# Reading the interface between a minibinder and an archaeal flavodoxin-like protein

The starting design is a helical minibinder of 85 residues, set against a flavodoxin-like domain-containing protein from Archaea. Its fourth helix supplies most of the interface, with help from the first and third. Every structure and binding effect described here is computed, not measured.

Target sequence: MLKSSVKILVTYFSQTGNTKKIAEAIHEIASQNHDSSLRNFNEITVDELNNYDLVFLGSACHHADLAPPVLKFVEKIPASLKFKLAGFVTHSTYPPEGSERHAELFEQWASKCGKTYERLQNEKNIDYKGYFRCMGIPSKPIEKFIHTQIISDEEEWNEYLEVIVNHPDENDLANAREFARNILEQID

Starting binder sequence: GPMTIAERIEEARDLLFERFPDDPELAQRLLDRIRAAVEQLIRDGKVDVFDGVSPGLSDEEAYEVSANFMYIATLVRQQKAAAAQ

The two are predicted to dock like this:
Amino acid sequence: MLKSSVKILVTYFSQTGNTKKIAEAIHEIASQNHDSSLRNFNEITVDELNNYDLVFLGSACHHADLAPPVLKFVEKIPASLKFKLAGFVTHSTYPPEGSERHAELFEQWASKCGKTYERLQNEKNIDYKGYFRCMGIPSKPIEKFIHTQIISDEEEWNEYLEVIVNHPDENDLANAREFARNILEQID
Amino acid sequence: GPMTIAERIEEARDLLFERFPDDPELAQRLLDRIRAAVEQLIRDGKVDVFDGVSPGLSDEEAYEVSANFMYIATLVRQQKAAAAQ
Repeated sequence: MLKSSVKILVTYFSQTGNTKKIAEAIHEIASQNHDSSLRNFNEITVDELNNYDLVFLGSACHHADLAPPVLKFVEKIPASLKFKLAGFVTHSTYPPEGSERHAELFEQWASKCGKTYERLQNEKNIDYKGYFRCMGIPSKPIEKFIHTQIISDEEEWNEYLEVIVNHPDENDLANAREFARNILEQID
Repeated sequence: GPMTIAERIEEARDLLFERFPDDPELAQRLLDRIRAAVEQLIRDGKVDVFDGVSPGLSDEEAYEVSANFMYIATLVRQQKAAAAQ
């Protein structure tokens, strides 16, 4: 166990509560041995990021990427800041590991999130530690979009509804906690 | 027959009033933003919902506009593609 604590920000952009649940799980772990602050994305500024040693920055997935307000925010981060970064994302498609069809859906509708965090490392010289991702139940208008434009076969649609319901679930929260532990081990 | 743009706008209206049952004036303002974005898409062939039609909205409000607009826009684009034949 490292004896020094670090200052940690866990911040999230969440509109349906899915990403907030993951942020709360990460913050639970981070606060055990460190000075952790859990804050909604609209409560923070770019300048205050310099007050933290480690930032967990989470977003709901929009159009395969981080949400546009998050994209605009991270674009403004100067290369002079010294915090370490870990990401987390909720998305309303399948994880890519389950099948070729699921990998295609993930590539089309969620894959840019990880690439955007990697771009921050390269363009802003940020020490990026990786990201966590899991499924989250979509809002009603997004559900209609998925049903009509992405998963129009009714058998596949019914299967999707059974899978997506309850996500993020307890396994997702347990995995988020383990992600947080792994990131903290890399910092300690 | 296939669902019209007007019918999809009506679905968005229903969802917004369901989402904000205690603030019908907000729900109507968000719907008006969606209608404006749809008109712009029809007129100009594109729109930036977060930059062009979302000013002064909270993140939650902007999401509701963007999500409902995305669903309606699929039909607008399909009809434009069919008309270009």

Along binder helix 4, A67, N68, M70, Y71 and T74 cover a helical stretch of the target that presents P141, I142, K144, F145, T148 and Q149. M70 also reaches the target's H63, and Q78 hydrogen-bonds to its Q149. Earlier in helix 4, D59 makes a backbone hydrogen bond with target Q15, while Y63 lies against target loop residues Q15, H62 and S139, hydrogen-bonding to the last.

From helix 1, E11 forms a salt bridge with target K144, and L15 rests on target P141 and K144. From helix 3, F50 meets target P68, and D51 pairs with target K72.

Each variant is made from the best design so far, called the template. All replacements are in the binder.

## D59I and Y63R

With D59I and Y63R in place, the binder is predicted to fall far short of the template. The variant cannot be placed reliably on the target, so its new contacts are unknown. Isoleucine removes a charge beside target Q15, and arginine puts a flexible cation where a ring lay against target H62. Either could be responsible.

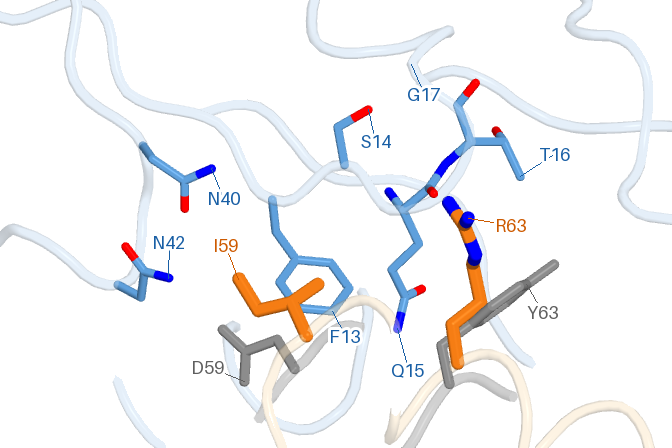
Y63R and D59I overlaid on the template's pose near target F13, Q15 and N42, with old side chains gray, new ones orange and target residues blue. Only one of the repeated predictions is pictured each time, with dashes for its possible hydrogen bonds; a bond that most other predictions lack is treated as absent in the text.

## D51I and Y63E

Next come D51I and Y63E, and predicted affinity drops steeply. No dependable pose emerges. Isoleucine cannot keep the salt bridge to target K72, and glutamate lacks the broad face that tyrosine offers target Q15 and H62, so both are plausible costs.

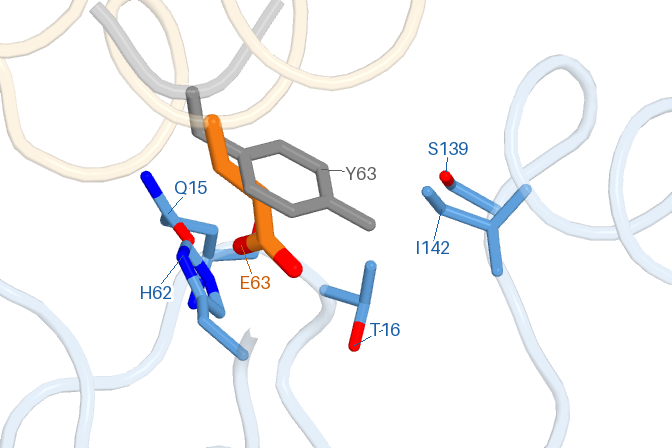
Y63E overlaid on the template's pose, among target Q15, H62 and S139.

## F50Y and M70L

F50Y with M70L seems to diminish modelled affinity greatly, leaving the binding position uncertain. Tyrosine adds a hydroxyl to the ring that rested on target P68. Leucine is shorter than methionine and branched, and may fit less well against target H63 and F145.

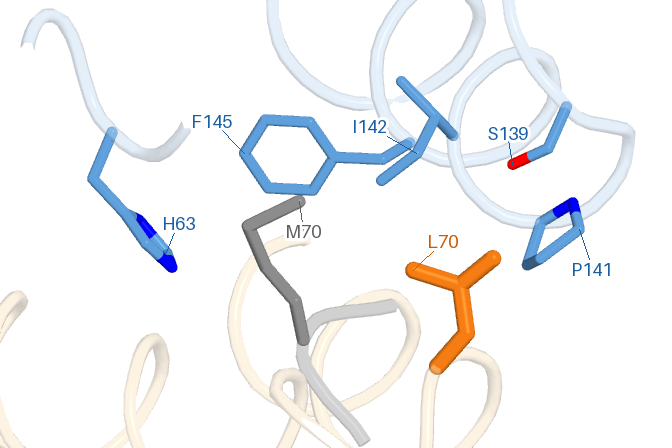
M70L overlaid on the template's pose, near target H63, I142 and F145.

## A36G and E60D

Carrying A36G and E60D, the binder is predicted to outbind the template. E60 only grazes target Q15, whereas the shorter D60 hydrogen-bonds to it. Elsewhere, binder E18 gains a salt bridge with target K140.

Position 36, in helix 2, has no consistent target contact as either residue. The new hydrogen bond is therefore a tempting explanation, but glycine could alter how the helices settle, and neither replacement is tested alone. Both enter the template.

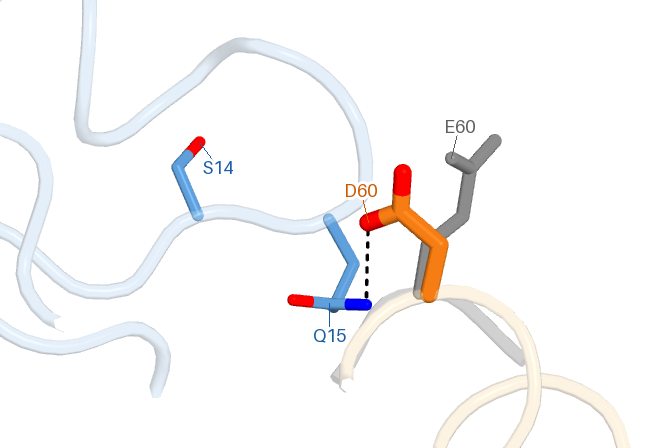
E60D beside target S14 and Q15.

## L15Y and T74P

The next pair is L15Y and T74P, and predicted affinity improves greatly. In the template, binder L15 touches target K140, P141 and K144. Tyrosine keeps the first two, and a flat ring is generally a good partner for proline and the hydrocarbon stem of lysine. Binder P74 meets target F145 and Q149, just as threonine did.

Proline lacks a backbone NH and often bends a helix, so it may subtly reshape helix 4. Still, the contacts do not explain so large a gain: the binder even loses E18's salt bridge to target K140 and Y71's contact with target T148. Both replacements are carried forward.

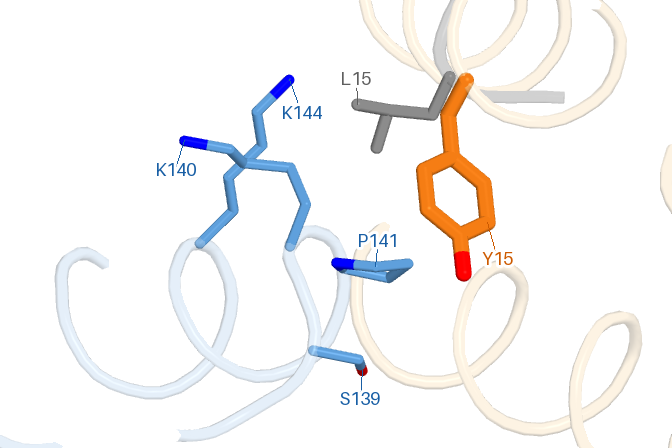
L15Y with target S139, K140, P141 and K144.

## Y15I and R19L

Y15I and R19L look set to weaken predicted binding severely, and no pose can be trusted. Isoleucine removes the ring lying on target K140 and P141. Binder R19 has no lasting target contact, which points toward position 15, although losing its charge could affect the binder itself.

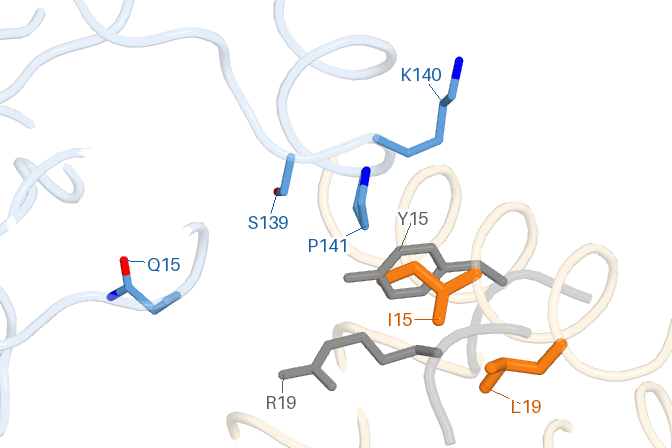
Y15I and R19L overlaid on the template's pose, near target Q15, S139, K140 and P141.

## D59W and Y63N

With D59W and Y63N, the binder is expected to underperform the template by a wide margin. By now the template's D59 lies against target F13 and P69, and its Y63 against target Q15 and H62.

Tryptophan keeps the aspartate's partners and adds target N42. Asparagine keeps target Q15 but exchanges H62 for F13. Losing the ring against H62 may be the cost, or tryptophan may be too bulky. Touching more residues does not guarantee a better design.

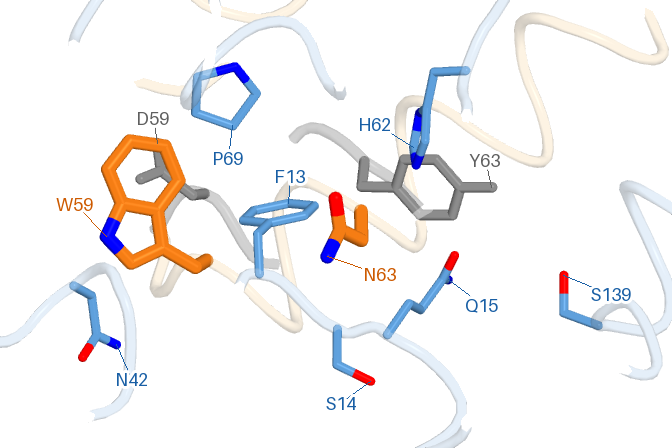
Y63N and D59W among target F13, Q15, N42, H62 and P69.

## E11D and I42Q

For E11D with I42Q, computed affinity is much worse, with no reliable placement. Aspartate keeps the charge but is one carbon shorter and may not reach target K144. Binder I42, in helix 2, makes no regular target contact, so a polar glutamine there might instead disturb the binder's fold.

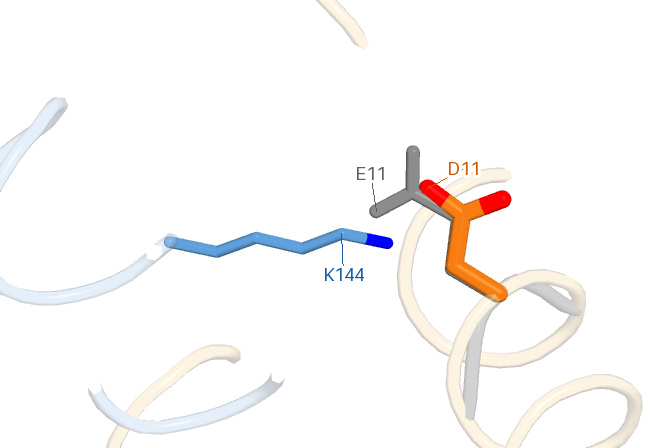
E11D overlaid on the template's pose, beside target K144.

## Y71Q and P74Q

Y71Q and P74Q seem to cut modelled affinity sharply. In the template both positions touch target F145, with Y71 also on target K144 and P74 on target Q149. The variant's pose is uncertain, but two flexible amides probably cover an exposed phenylalanine less well than two rings do.

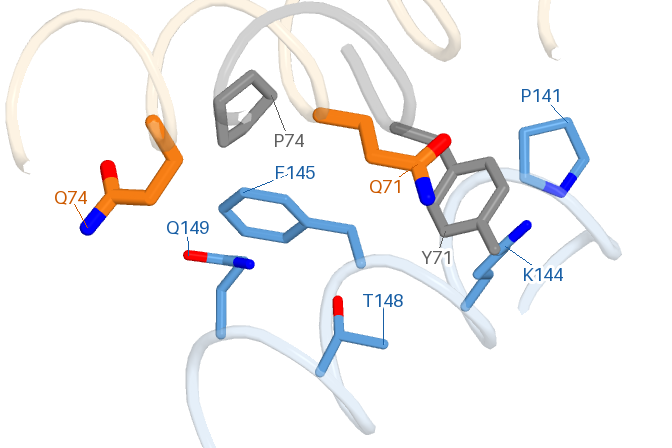
Y71Q and P74Q near target K144, F145 and Q149.

## D51G and Y71V

Once D51G and Y71V are in place, the binder is predicted to trail the template badly, and it finds no convincing pose. Binder D51 now only brushes target K72, so little direct contact is at stake, though glycine can loosen a helix. Valine is probably too short to span target K144 and F145 as tyrosine does.

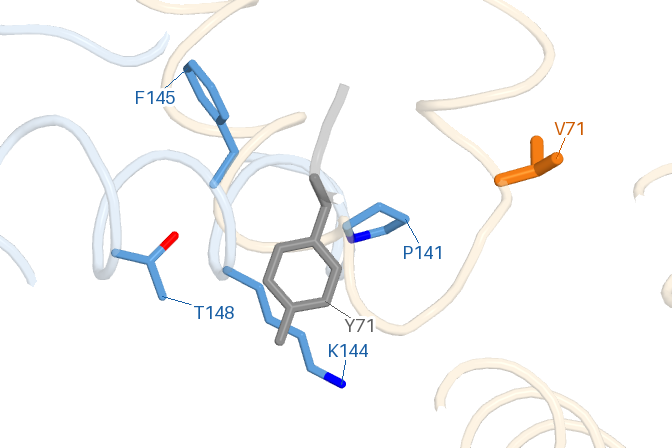
Y71V overlaid on the template's pose, near target P141, K144, F145 and T148.

## E11H and M70L

E11H is paired with M70L, and predicted affinity worsens. Histidine turns the salt bridge with target K144 into a hydrogen bond, presumably giving up charge attraction. Leucine still touches target H63 and F145. M70L is thus compatible with a defined pose in this template, though it may share in the decline.

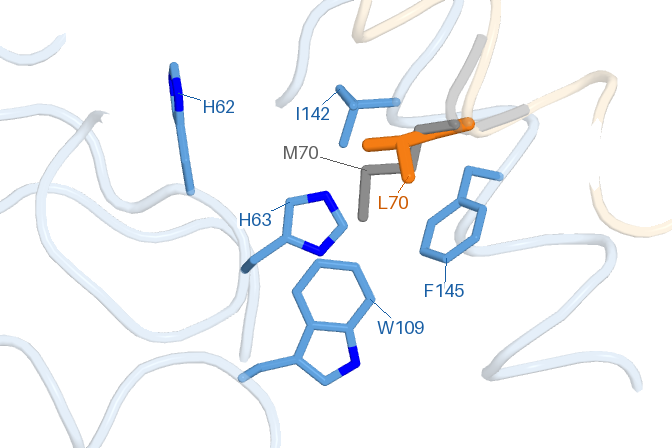
M70L among target H62, H63, W109, I142 and F145.

## E11F and Y63F

E11F and Y63F appear to reduce computed affinity drastically, leaving the pose unresolved. Phenylalanine at 11 cannot form a salt bridge with target K144. At 63 it keeps the ring but removes the hydroxyl near polar target Q15 and H62. Because the two change together, the hydroxyl's own value stays unknown.

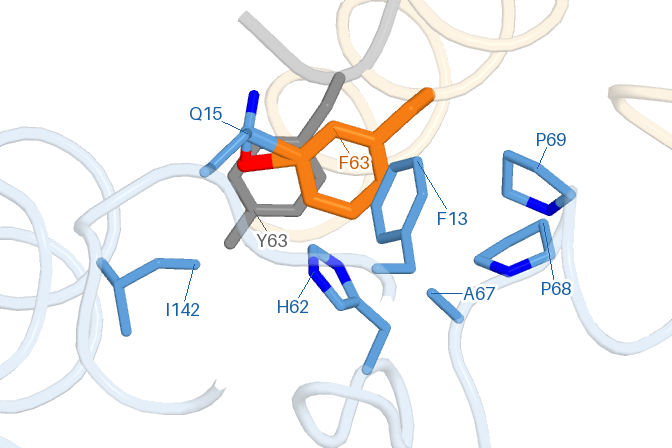
Y63F near target F13, Q15, H62 and P69.

## D59L and N68T

With D59L and N68T, the binder is expected to bind far more weakly than the template, and its placement is unreliable. Leucine might seem suited to target F13 and P69, but aspartate may serve the binder, as it often stabilizes the start of a helix. Threonine's branching could also fit poorly where binder N68 meets target P141.

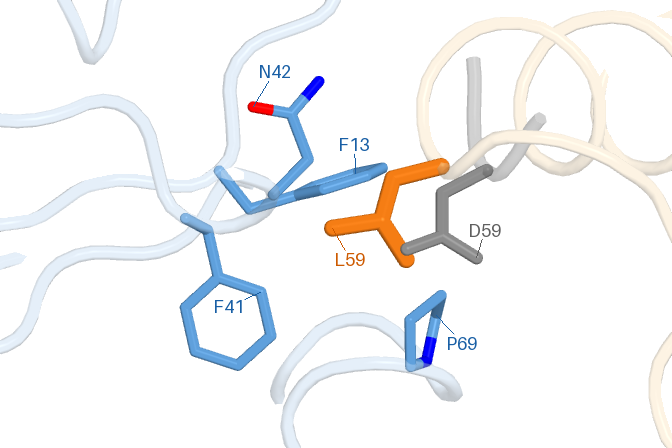
D59L beside target F13, F41, N42 and P69.

## E11W and Y63N

E11W comes with Y63N, and predicted affinity falls a long way. There is no trustworthy pose to inspect. The pair removes both the charge facing target K144 and the ring against target Q15 and H62, either of which could account for the loss.

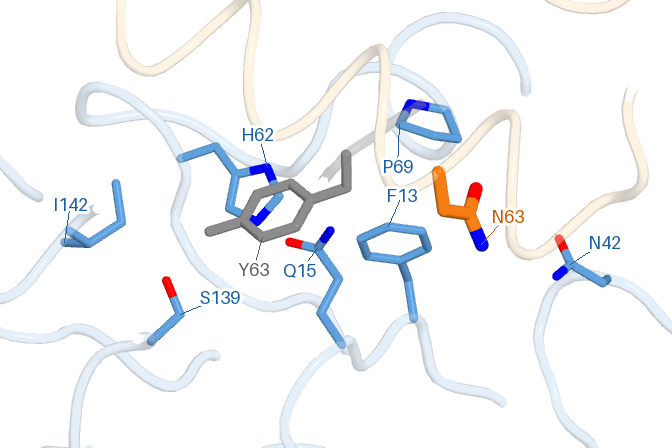
Y63N among target F13, Q15, H62 and S139.

## N68I and P74A

N68I and P74A seem to diminish predicted affinity greatly. Yet isoleucine still touches target P141, and alanine still touches target F145 and Q149. The differences lie elsewhere: binder A67 loses target P141, while D60 gains a backbone hydrogen bond with target Q15 and Y63 gains contact with target F13. This suggests a less favorable seating of helix 4, which either replacement could cause.

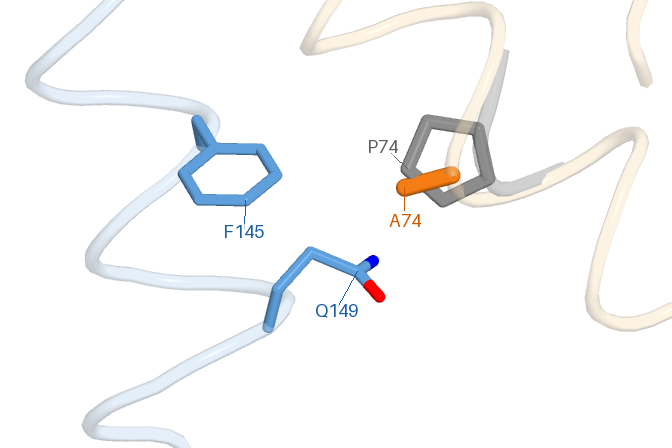
P74A with target F145 and Q149.

## The best design and what the target wants

The best design carries L15Y, A36G, E60D and T74P. It is predicted to bind far better than the start, and its interface is modelled with confidence.

Final binder sequence: GPMTIAERIEEARDYLFERFPDDPELAQRLLDRIRGAVEQLIRDGKVDVFDGVSPGLSDDEAYEVSANFMYIAPLVRQQKAAAAQ

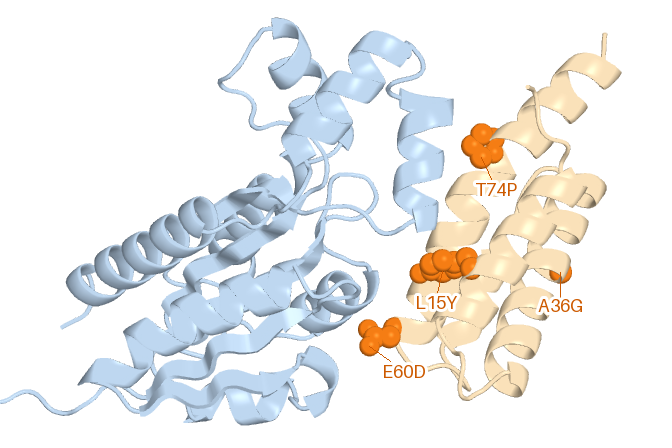
The final complex, with the target pale blue, the binder pale orange and side chains that differ from the start as orange spheres.

The predictions favor a binder that covers the target's nonpolar P141, I142 and F145 with one helix. That helix presents a small A67 and an N68 to target P141, then a flexible M70, an aromatic Y71 and a compact P74 to target F145. Toward its other end, Y63 lies on target Q15 and H62, S66 hydrogen-bonds to that histidine, and a short, acidic D59 sits by target F13 and P69. From helix 1, the predictions favor a glutamate at 11 for target K144 and a tyrosine at 15 over target K140 and P141.

They disfavor variants that replace the tyrosines at 15, 63 or 71, shorten or neutralize E11, put large hydrophobic groups at 59, or exchange N68, M70 or P74. Every variant changes two residues, so these preferences remain inferences, best supported at 11, 59 and 63, where several different replacements point the same way.